Side-chain swaps in a minibinder against a DUF1273 family protein

The starting design was a helical minibinder of 69 residues, modelled with its second helix lying across a DUF1273 family protein from Eubacteriales.

Target sequence: MILNTICFKCTQYLISQKGEVAMQKKTCCVTGHRNIPDAQRPYVESELRREVCQAIQDGYTRFISGFAAGADLIFADIVAEQKKLHPEISLEAALPHAARVNTHDARFHELLSMCDAVKVECEKYAPYCFDRRNRYMVRQSQRVIAVFDGRRTGGTALTLRYAQKLDREIRMVHIRADSAGG

Starting binder: NEELIKEYKELLEEARELGKIKLEKNIPILEYYLNRAAIAEAYRNGKLSAKEAIEAMKKFVEKVKKEIQ

The predicted pose of the binder on its target:
């Protein structure tokens, strides 16, 4: 009989029904473009840092990155830095599929080694794994920070529409679409 | 307390160095990340004491050392 875990889950469920207690488990994730134009990168880094620091001040303790290039890794980098100052916060990786760990990107591996949780949505690659990963991140979160140029299609646009459907707080870091960055 | 936190942090650094070796040798690394993160998550969530997390991390480090050899 497995009785000891049921009490904790029941308590967590009841706590999540109250807005004040929900802040104690408040989760923030990021969505955004994988290609950040070089000219706008310092601005994006500054704004993501501002939004992460604000989330920490607002009581957010769990931070989820999809570990894609661009916005996801910039966000993870900032959270990893902030963990040194705020031991109560955590960094979680939400990978779309297992093959992502085969990358030769040294920064990806450095940041992944700093994660307090790693979730892999799909054991094997499939196109739908990216959307499933993105939906998981939004469902877990009360706040979504978005690095977005306003385009109507693509994973970031789709993720933001899902966040709106679930009535999540969206914090926008607006960037310009660049001819080189898309 | 502080001694245990320091010991745990030192074990995390040792595990990080072993992870770099796995990458250099093209040894599969997915389970390394999953297992290391599971210990950290259990400790953060209060499912493991600091002493229990240290023991789990020691066993994990020894397992990874064997996988590299």
């Amino acid at each position: 009989m497995i009785l000891n875990t049921i009490c904790f889950k029941c308590t967590q469920y009841l706590i999540s029904q109250k807005g004040e207690v929900a802040m104690q488990k408040k989760t923030c994730c990021v969505t955004g473009h994988r290609n950040i134009p070089d000219a706008q990168r310092p601005y994006v880094e500054s704004e993501l840092r501002r939004e992460v620091c604000q989330a920490i001040q607002d009581g957010y303790t769990r931070f989820i990155s999809g570990f894609a290039a661009g916005a996801d890794l910039i966000f993870a980098d900032i959270v990893a830095e902030q963990k040194k100052l705020h031991p109560e916060i955590s960094l979680e990786a939400a990978l779309p599929h297992a093959a992502r760990v085969n990358t030769h990107d040294a920064r990806f591996h450095e940041l992944l080694s700093m994660c307090d949780a790693v979730k892999v949505e799909c054991e094997k690659y499939a196109p739908y794994c990216f959307d499933r990963r993105n939906r998981y991140m939004v469902r877990q979160s009360q706040r979504v920070i978005a690095v977005f140029d306003g385009r109507r299609t693509g994973g970031t646009a789709l993720t933001l529409r899902y966040a709106q459907k679930l009535d999540r707080e969206i914090r926008m870091v607006h960037i310009r679409a660049d001819s080189a960055g898309g | 307390n502080e001694e245990l936190i320091k010991e745990y942090k030192e074990l995390l650094e040792e595990a990080r160095e072993l992870g770099k070796i796995k990458l250099e040798k093209n040894i599969p690394i997915l389970e390394y990340y999953l297992n290391r993160a599971a210990i950290a998550e259990a400790y953060r969530n209060g499912k493991l004491s600091a002493k229990e997390a240290i023991e789990a991390m020691k066993k994990f480090v020894e397992k990874v050392k064997k996988e590299i050899q």

Along that helix, binder Ile29 and Leu30 rested on target Val101, while Tyr33 and Arg36 met the target helix bearing His109 and Ser113. Binder Leu34 and Ala37 lay against a target strand at Val118, and Arg44 reached a loop around Ile89. From the first helix, binder Leu23 touched target His109.

All structures and effects on binding here came from a model's predictions, and none was measured. Each candidate carried one swap in the binder and was compared with the template, the best design up to that point.

The candidate p.Ala37Tyr replaced a methyl group that sat against target Ala117 and Val118. It came out far behind in the prediction. No reliable pose emerged, probably because an aromatic ring could not fit where the helix ran so close to the strand.

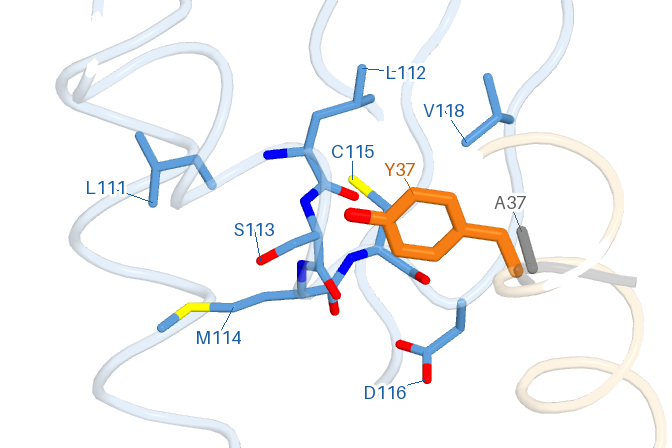
The p.Ala37Tyr swap laid onto the earlier pose near target Leu112, Asp116 and Val118, with the old side chain gray, the new one orange and target residues blue. These views use one predicted model apiece and draw its polar contacts as dashes; the text counts only contacts that most of the models share.

In p.Arg44Lys, the outgoing arginine had hydrogen-bonded to the backbone of target Pro87, Glu88 and Ile89 and leaned on Ser90. This swap was predicted to be beneficial and entered the template. Lysine kept the Ile89 bond and Ser90 contact and formed a salt bridge with target Asp116. That pairing may have outweighed both the lost bonds and the nearby positive charge of target Lys83.

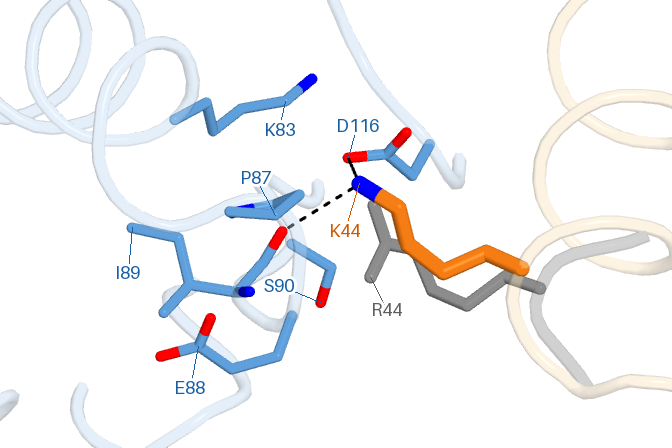
The p.Arg44Lys swap among target Lys83, Pro87, Glu88, Ile89, Ser90 and Asp116.

The same exchange in the first helix, p.Arg16Lys, altered a residue that formed a salt bridge with target Glu110. The candidate was predicted to bind much worse. Lysine only grazed target Ser113 and Met114, suggesting that positive charge was insufficient without arginine's reach and broad guanidinium group.

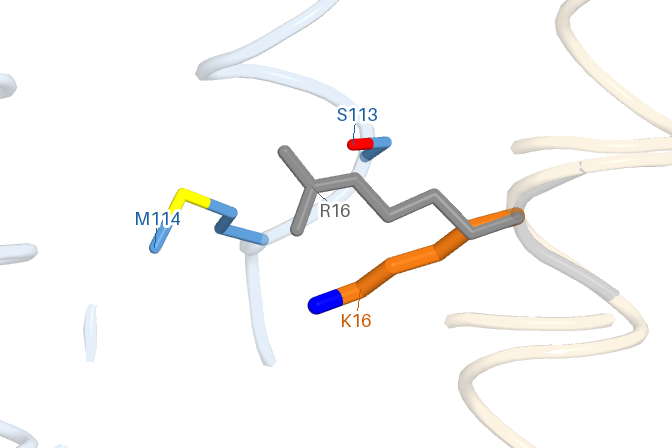
The p.Arg16Lys swap by target Ser113 and Met114, with the old binder laid onto the new pose.

Binder Glu41, changed in p.Glu41Tyr, shared a backbone-to-backbone hydrogen bond with target Asp116. The swap was predicted to be about neutral and was not kept. The bond survived, as suits one that needs no side chain, and the ring settled against target Tyr13, Leu14 and Asp116. However, the pose shifted and binder Arg36 lost its packing on target Ser113, perhaps cancelling any gain.

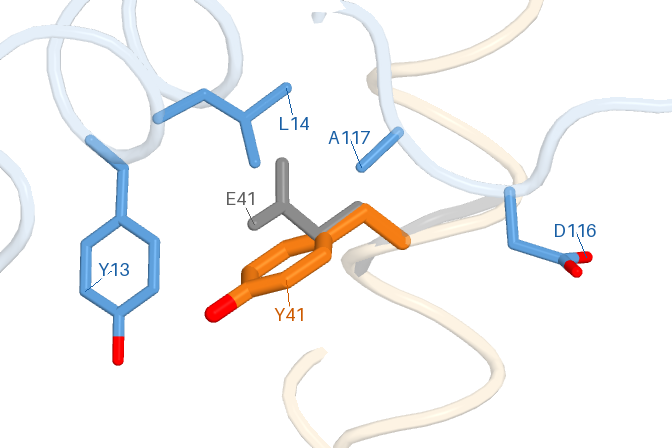
The p.Glu41Tyr swap near target Tyr13, Leu14, Asp116 and Ala117, with the old binder laid onto the new pose.

With p.Leu23Thr, a smaller, more polar residue replaced the leucine lying on target His109. The change was predicted to destabilize the complex severely, and the binder's placement became uncertain. Threonine was probably too short to cover the histidine ring, and its branching near the backbone is also less favorable in a helix.

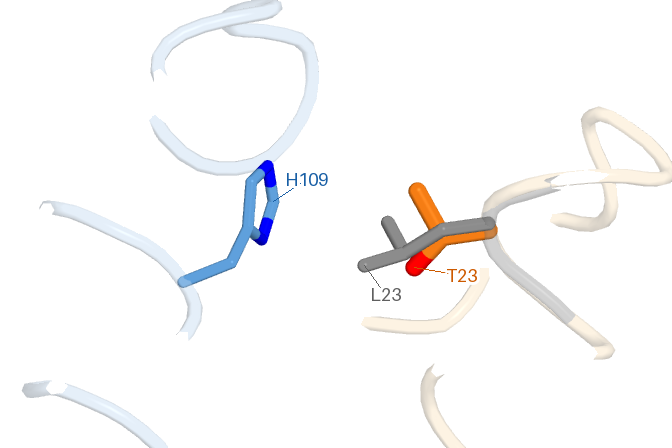
The p.Leu23Thr swap laid onto the earlier pose beside target His109.

Next came p.Arg36Ser, at an arginine that lay across target Ser113 and hydrogen-bonded to its backbone. The prediction put it far behind the template, with no dependable pose. Serine can donate a hydrogen bond, but presumably could not do so across the distance arginine had spanned.

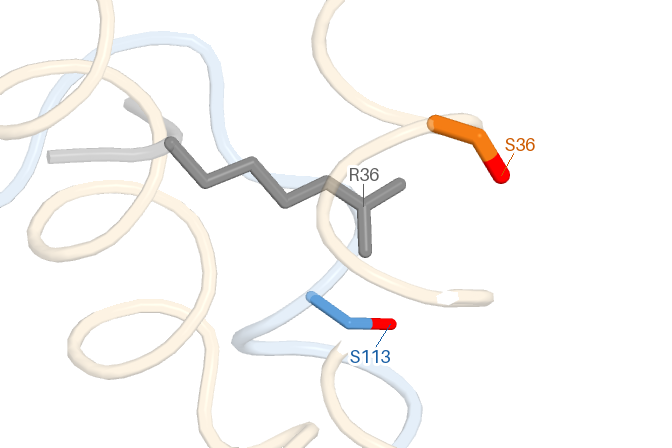
The p.Arg36Ser swap laid onto the earlier pose beside target Ser113.

The swap p.Tyr33Phe removed the hydroxyl from a residue that hydrogen-bonded to target His109 and nestled against Leu112 and Ser113. It was predicted to be strongly deleterious. The model could no longer place the binder with confidence. Since the ring remained, the hydroxyl's hydrogen bonding was the likeliest missing ingredient.

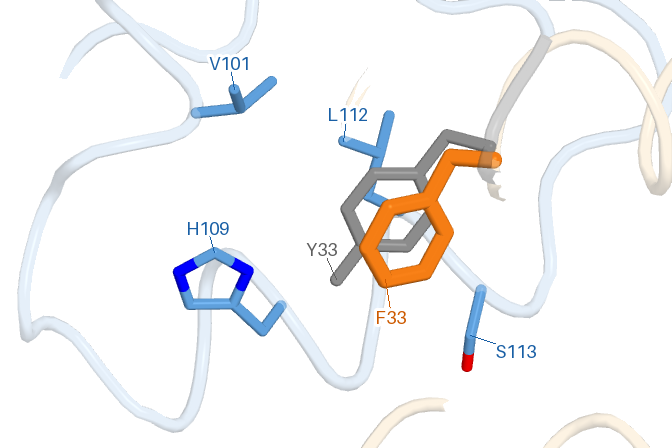
The p.Tyr33Phe swap laid onto the earlier pose among target Val101, His109, Leu112 and Ser113.

In p.Ala37Leu, an aliphatic side chain replaced the alanine facing target Ala117 and Val118. Predicted binding was far worse, and no trustworthy pose resulted. Leucine would ordinarily suit such nonpolar neighbors, so this result and the tyrosine one together pointed to a lack of room.

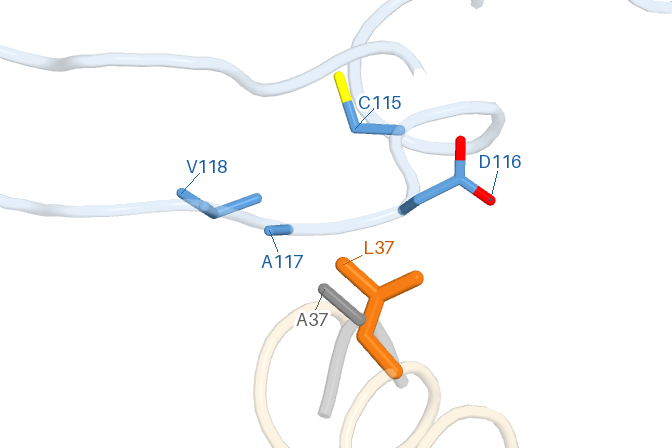
The p.Ala37Leu swap near target Cys115, Asp116, Ala117 and Val118.

One helical turn along, p.Ala40Asn changed an alanine that only brushed target Cys115 and Asp116. This candidate came out behind in the prediction. Asparagine did hydrogen-bond to Asp116, and binder Arg16 gained a bond to the backbone of target Ser113, so the contacts did not explain the decline. The cost of shedding water from the amide, or asparagine's weak preference for helices, may have contributed.

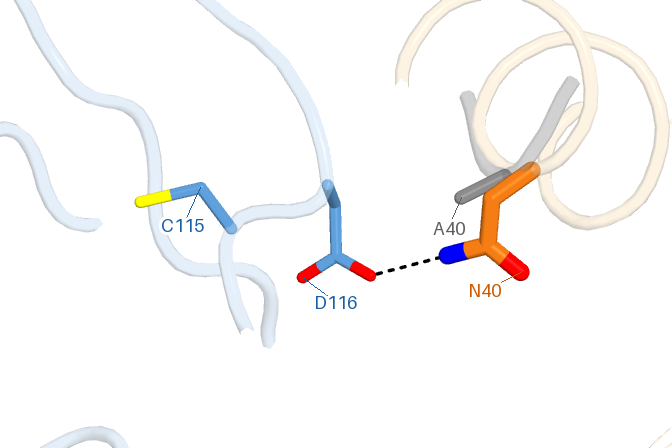
The p.Ala40Asn swap next to target Cys115 and Asp116.

The candidate p.Arg36Ala cut back to a methyl group the arginine that packed on target Ser113 and bonded to its backbone. It was predicted to destabilize the complex greatly, leaving the pose unresolved. Alanine favors helices, so the shared problem with serine was more likely lost reach than a weakened helix.

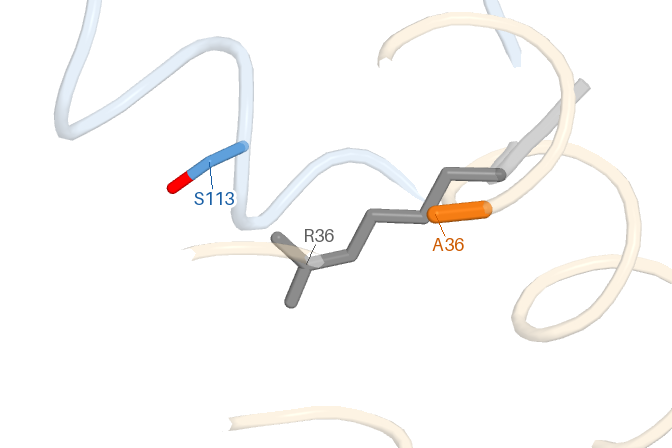
The p.Arg36Ala swap laid onto the earlier pose beside target Ser113.

In the third helix, p.Val61Ile added one carbon to a residue with no consistent target contact. The candidate was predicted to bind better and became the template. Isoleucine made no lasting contact either. Better packing within the binder was a possible cause, though the interface offered no explanation.

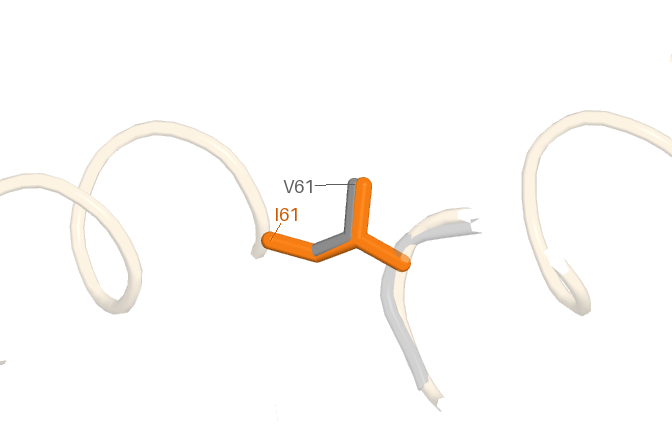
The p.Val61Ile swap with the old binder laid onto the new pose and no target residue close enough to draw.

On this template, now carrying Lys44 and Ile61, p.Arg16Lys again replaced the arginine paired with target Glu110. It was predicted to be deleterious, though by less than before. Lysine made only glancing contact with target Ser113, and the absence of the salt bridge in both backgrounds supported it as the cause.

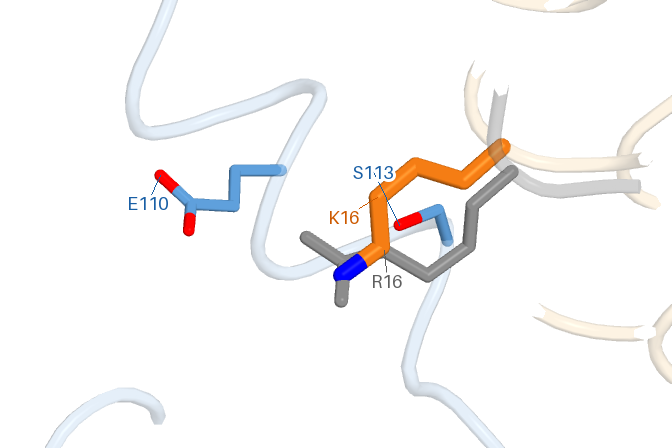
The p.Arg16Lys swap near target Glu110 and Ser113.

The swap p.Gly19Ala added a methyl group at a first-helix glycine that had no regular contact with the target. It was predicted to stabilize the complex and was carried forward. Alanine itself just skimmed target Ser113, but elsewhere binder Tyr33 gained packing on target Val101, Arg36 a bond to the Cys115 backbone, and Ala40 packing on Asp116. Replacing a flexible glycine may have steadied the helix and helped seat its neighbor.

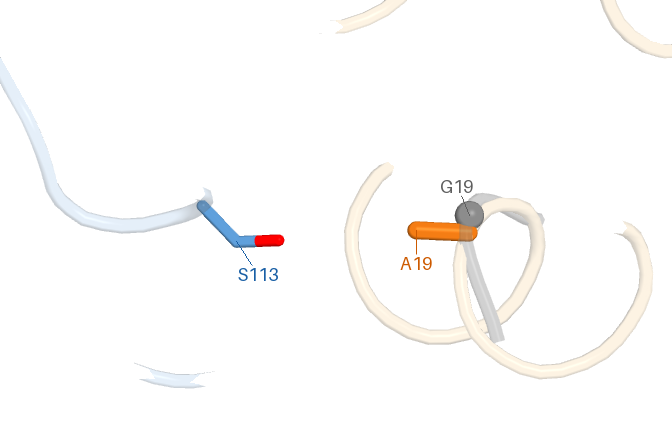
The p.Gly19Ala swap beside target Ser113.

By the time of p.Tyr33Ile, the tyrosine touched target Val101, His109, Leu112 and Ser113, with hydrogen bonds to both the side chain and backbone of His109. The candidate fell far behind in the prediction and had no credible pose. Isoleucine offered neither the flat ring nor the hydroxyl, and probably could not fill or bond within this site.

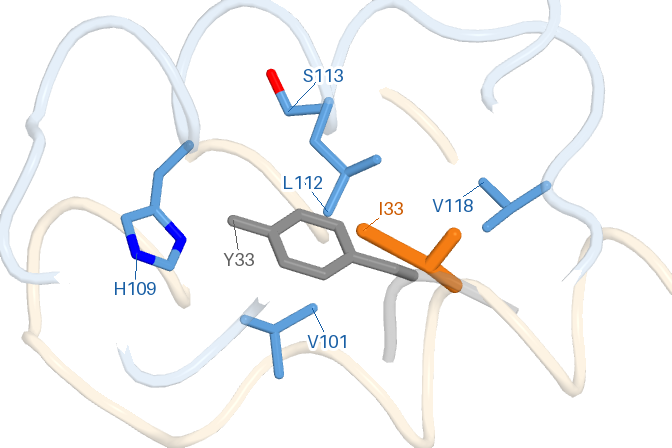
The p.Tyr33Ile swap among target Val101, His109, Leu112, Ser113 and Val118.

With p.Tyr33Met, a long, flexible side chain replaced that same tyrosine, with its two bonds to target His109 and its surrounding packing. A large loss in binding was predicted, and the pose was again uncertain. All three replacements lacked the hydroxyl, which suggested that hydrophobic bulk alone could not hold this position.

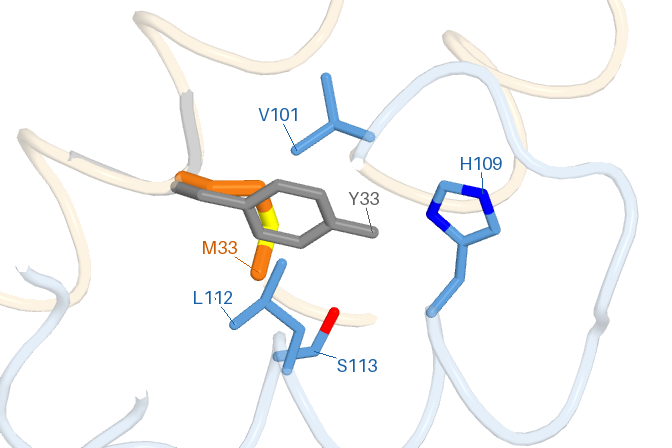
The p.Tyr33Met swap laid onto the earlier pose among target Val101, His109, Leu112 and Ser113.

The candidate p.Lys22Tyr exchanged a first-helix lysine, which made no stable contact with the target, for an aromatic residue. It came out ahead in the prediction and was kept. Tyrosine likewise had no steady partner on the target, so any benefit was presumably indirect, perhaps through packing within the binder.

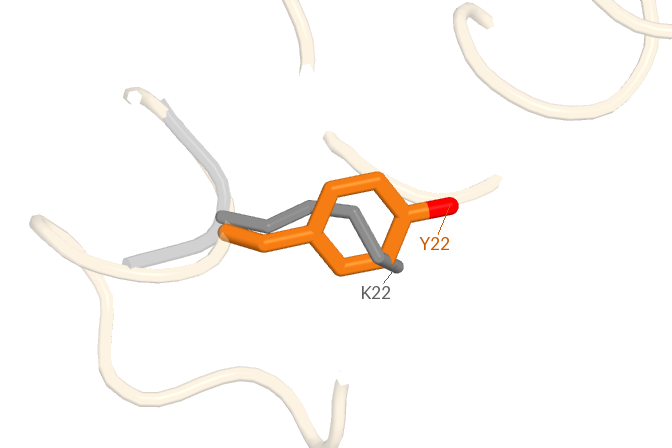
The p.Lys22Tyr swap, with no target residue close enough to draw.

The best design overall was p.Gly19Ala/p.Lys22Tyr/p.Arg44Lys/p.Val61Ile. It was predicted to bind far better than the starting design, with a confidently modelled interface.

Final binder: NEELIKEYKELLEEARELAKIYLEKNIPILEYYLNRAAIAEAYKNGKLSAKEAIEAMKKFIEKVKKEIQ

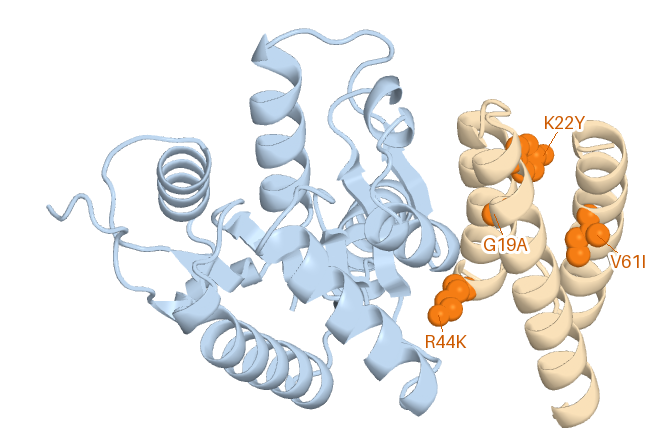
The whole final complex, with the target pale blue, the binder pale orange and side chains that differ from the start as orange spheres.

Against this target, the predictions favored an interface carried by the binder's second helix. Position 33 needed tyrosine, with its ring against target Leu112 and Ser113 and its hydroxyl available to His109. Position 36 needed a long hydrogen-bond donor, arginine, to reach the target backbone at Ser113 and Cys115. Alanine suited the close approach of position 37 to target Ala117 and Val118, and was preferred to asparagine at 40. Lysine at 44 paired with target Asp116 while bonding to the nearby loop. The hydrophobic binder residues Ile29, Leu30 and Leu34 covered target Val101 and Val118 in the final model, but were never varied.

In the first helix, the predictions favored leucine at 23 over target His109, and arginine over lysine at 16, although in the final model that arginine lay on target Ser113 without its earlier salt bridge. They also favored Ala19, Tyr22 and Ile61, which had little or no direct contact and may have supported the binder's fold. The changes to avoid, on these predictions, were bulk at 37, shorter side chains at 23 or 36, and loss of the hydroxyl at 33. Extra contacts at 40 or 41 brought no predicted gain.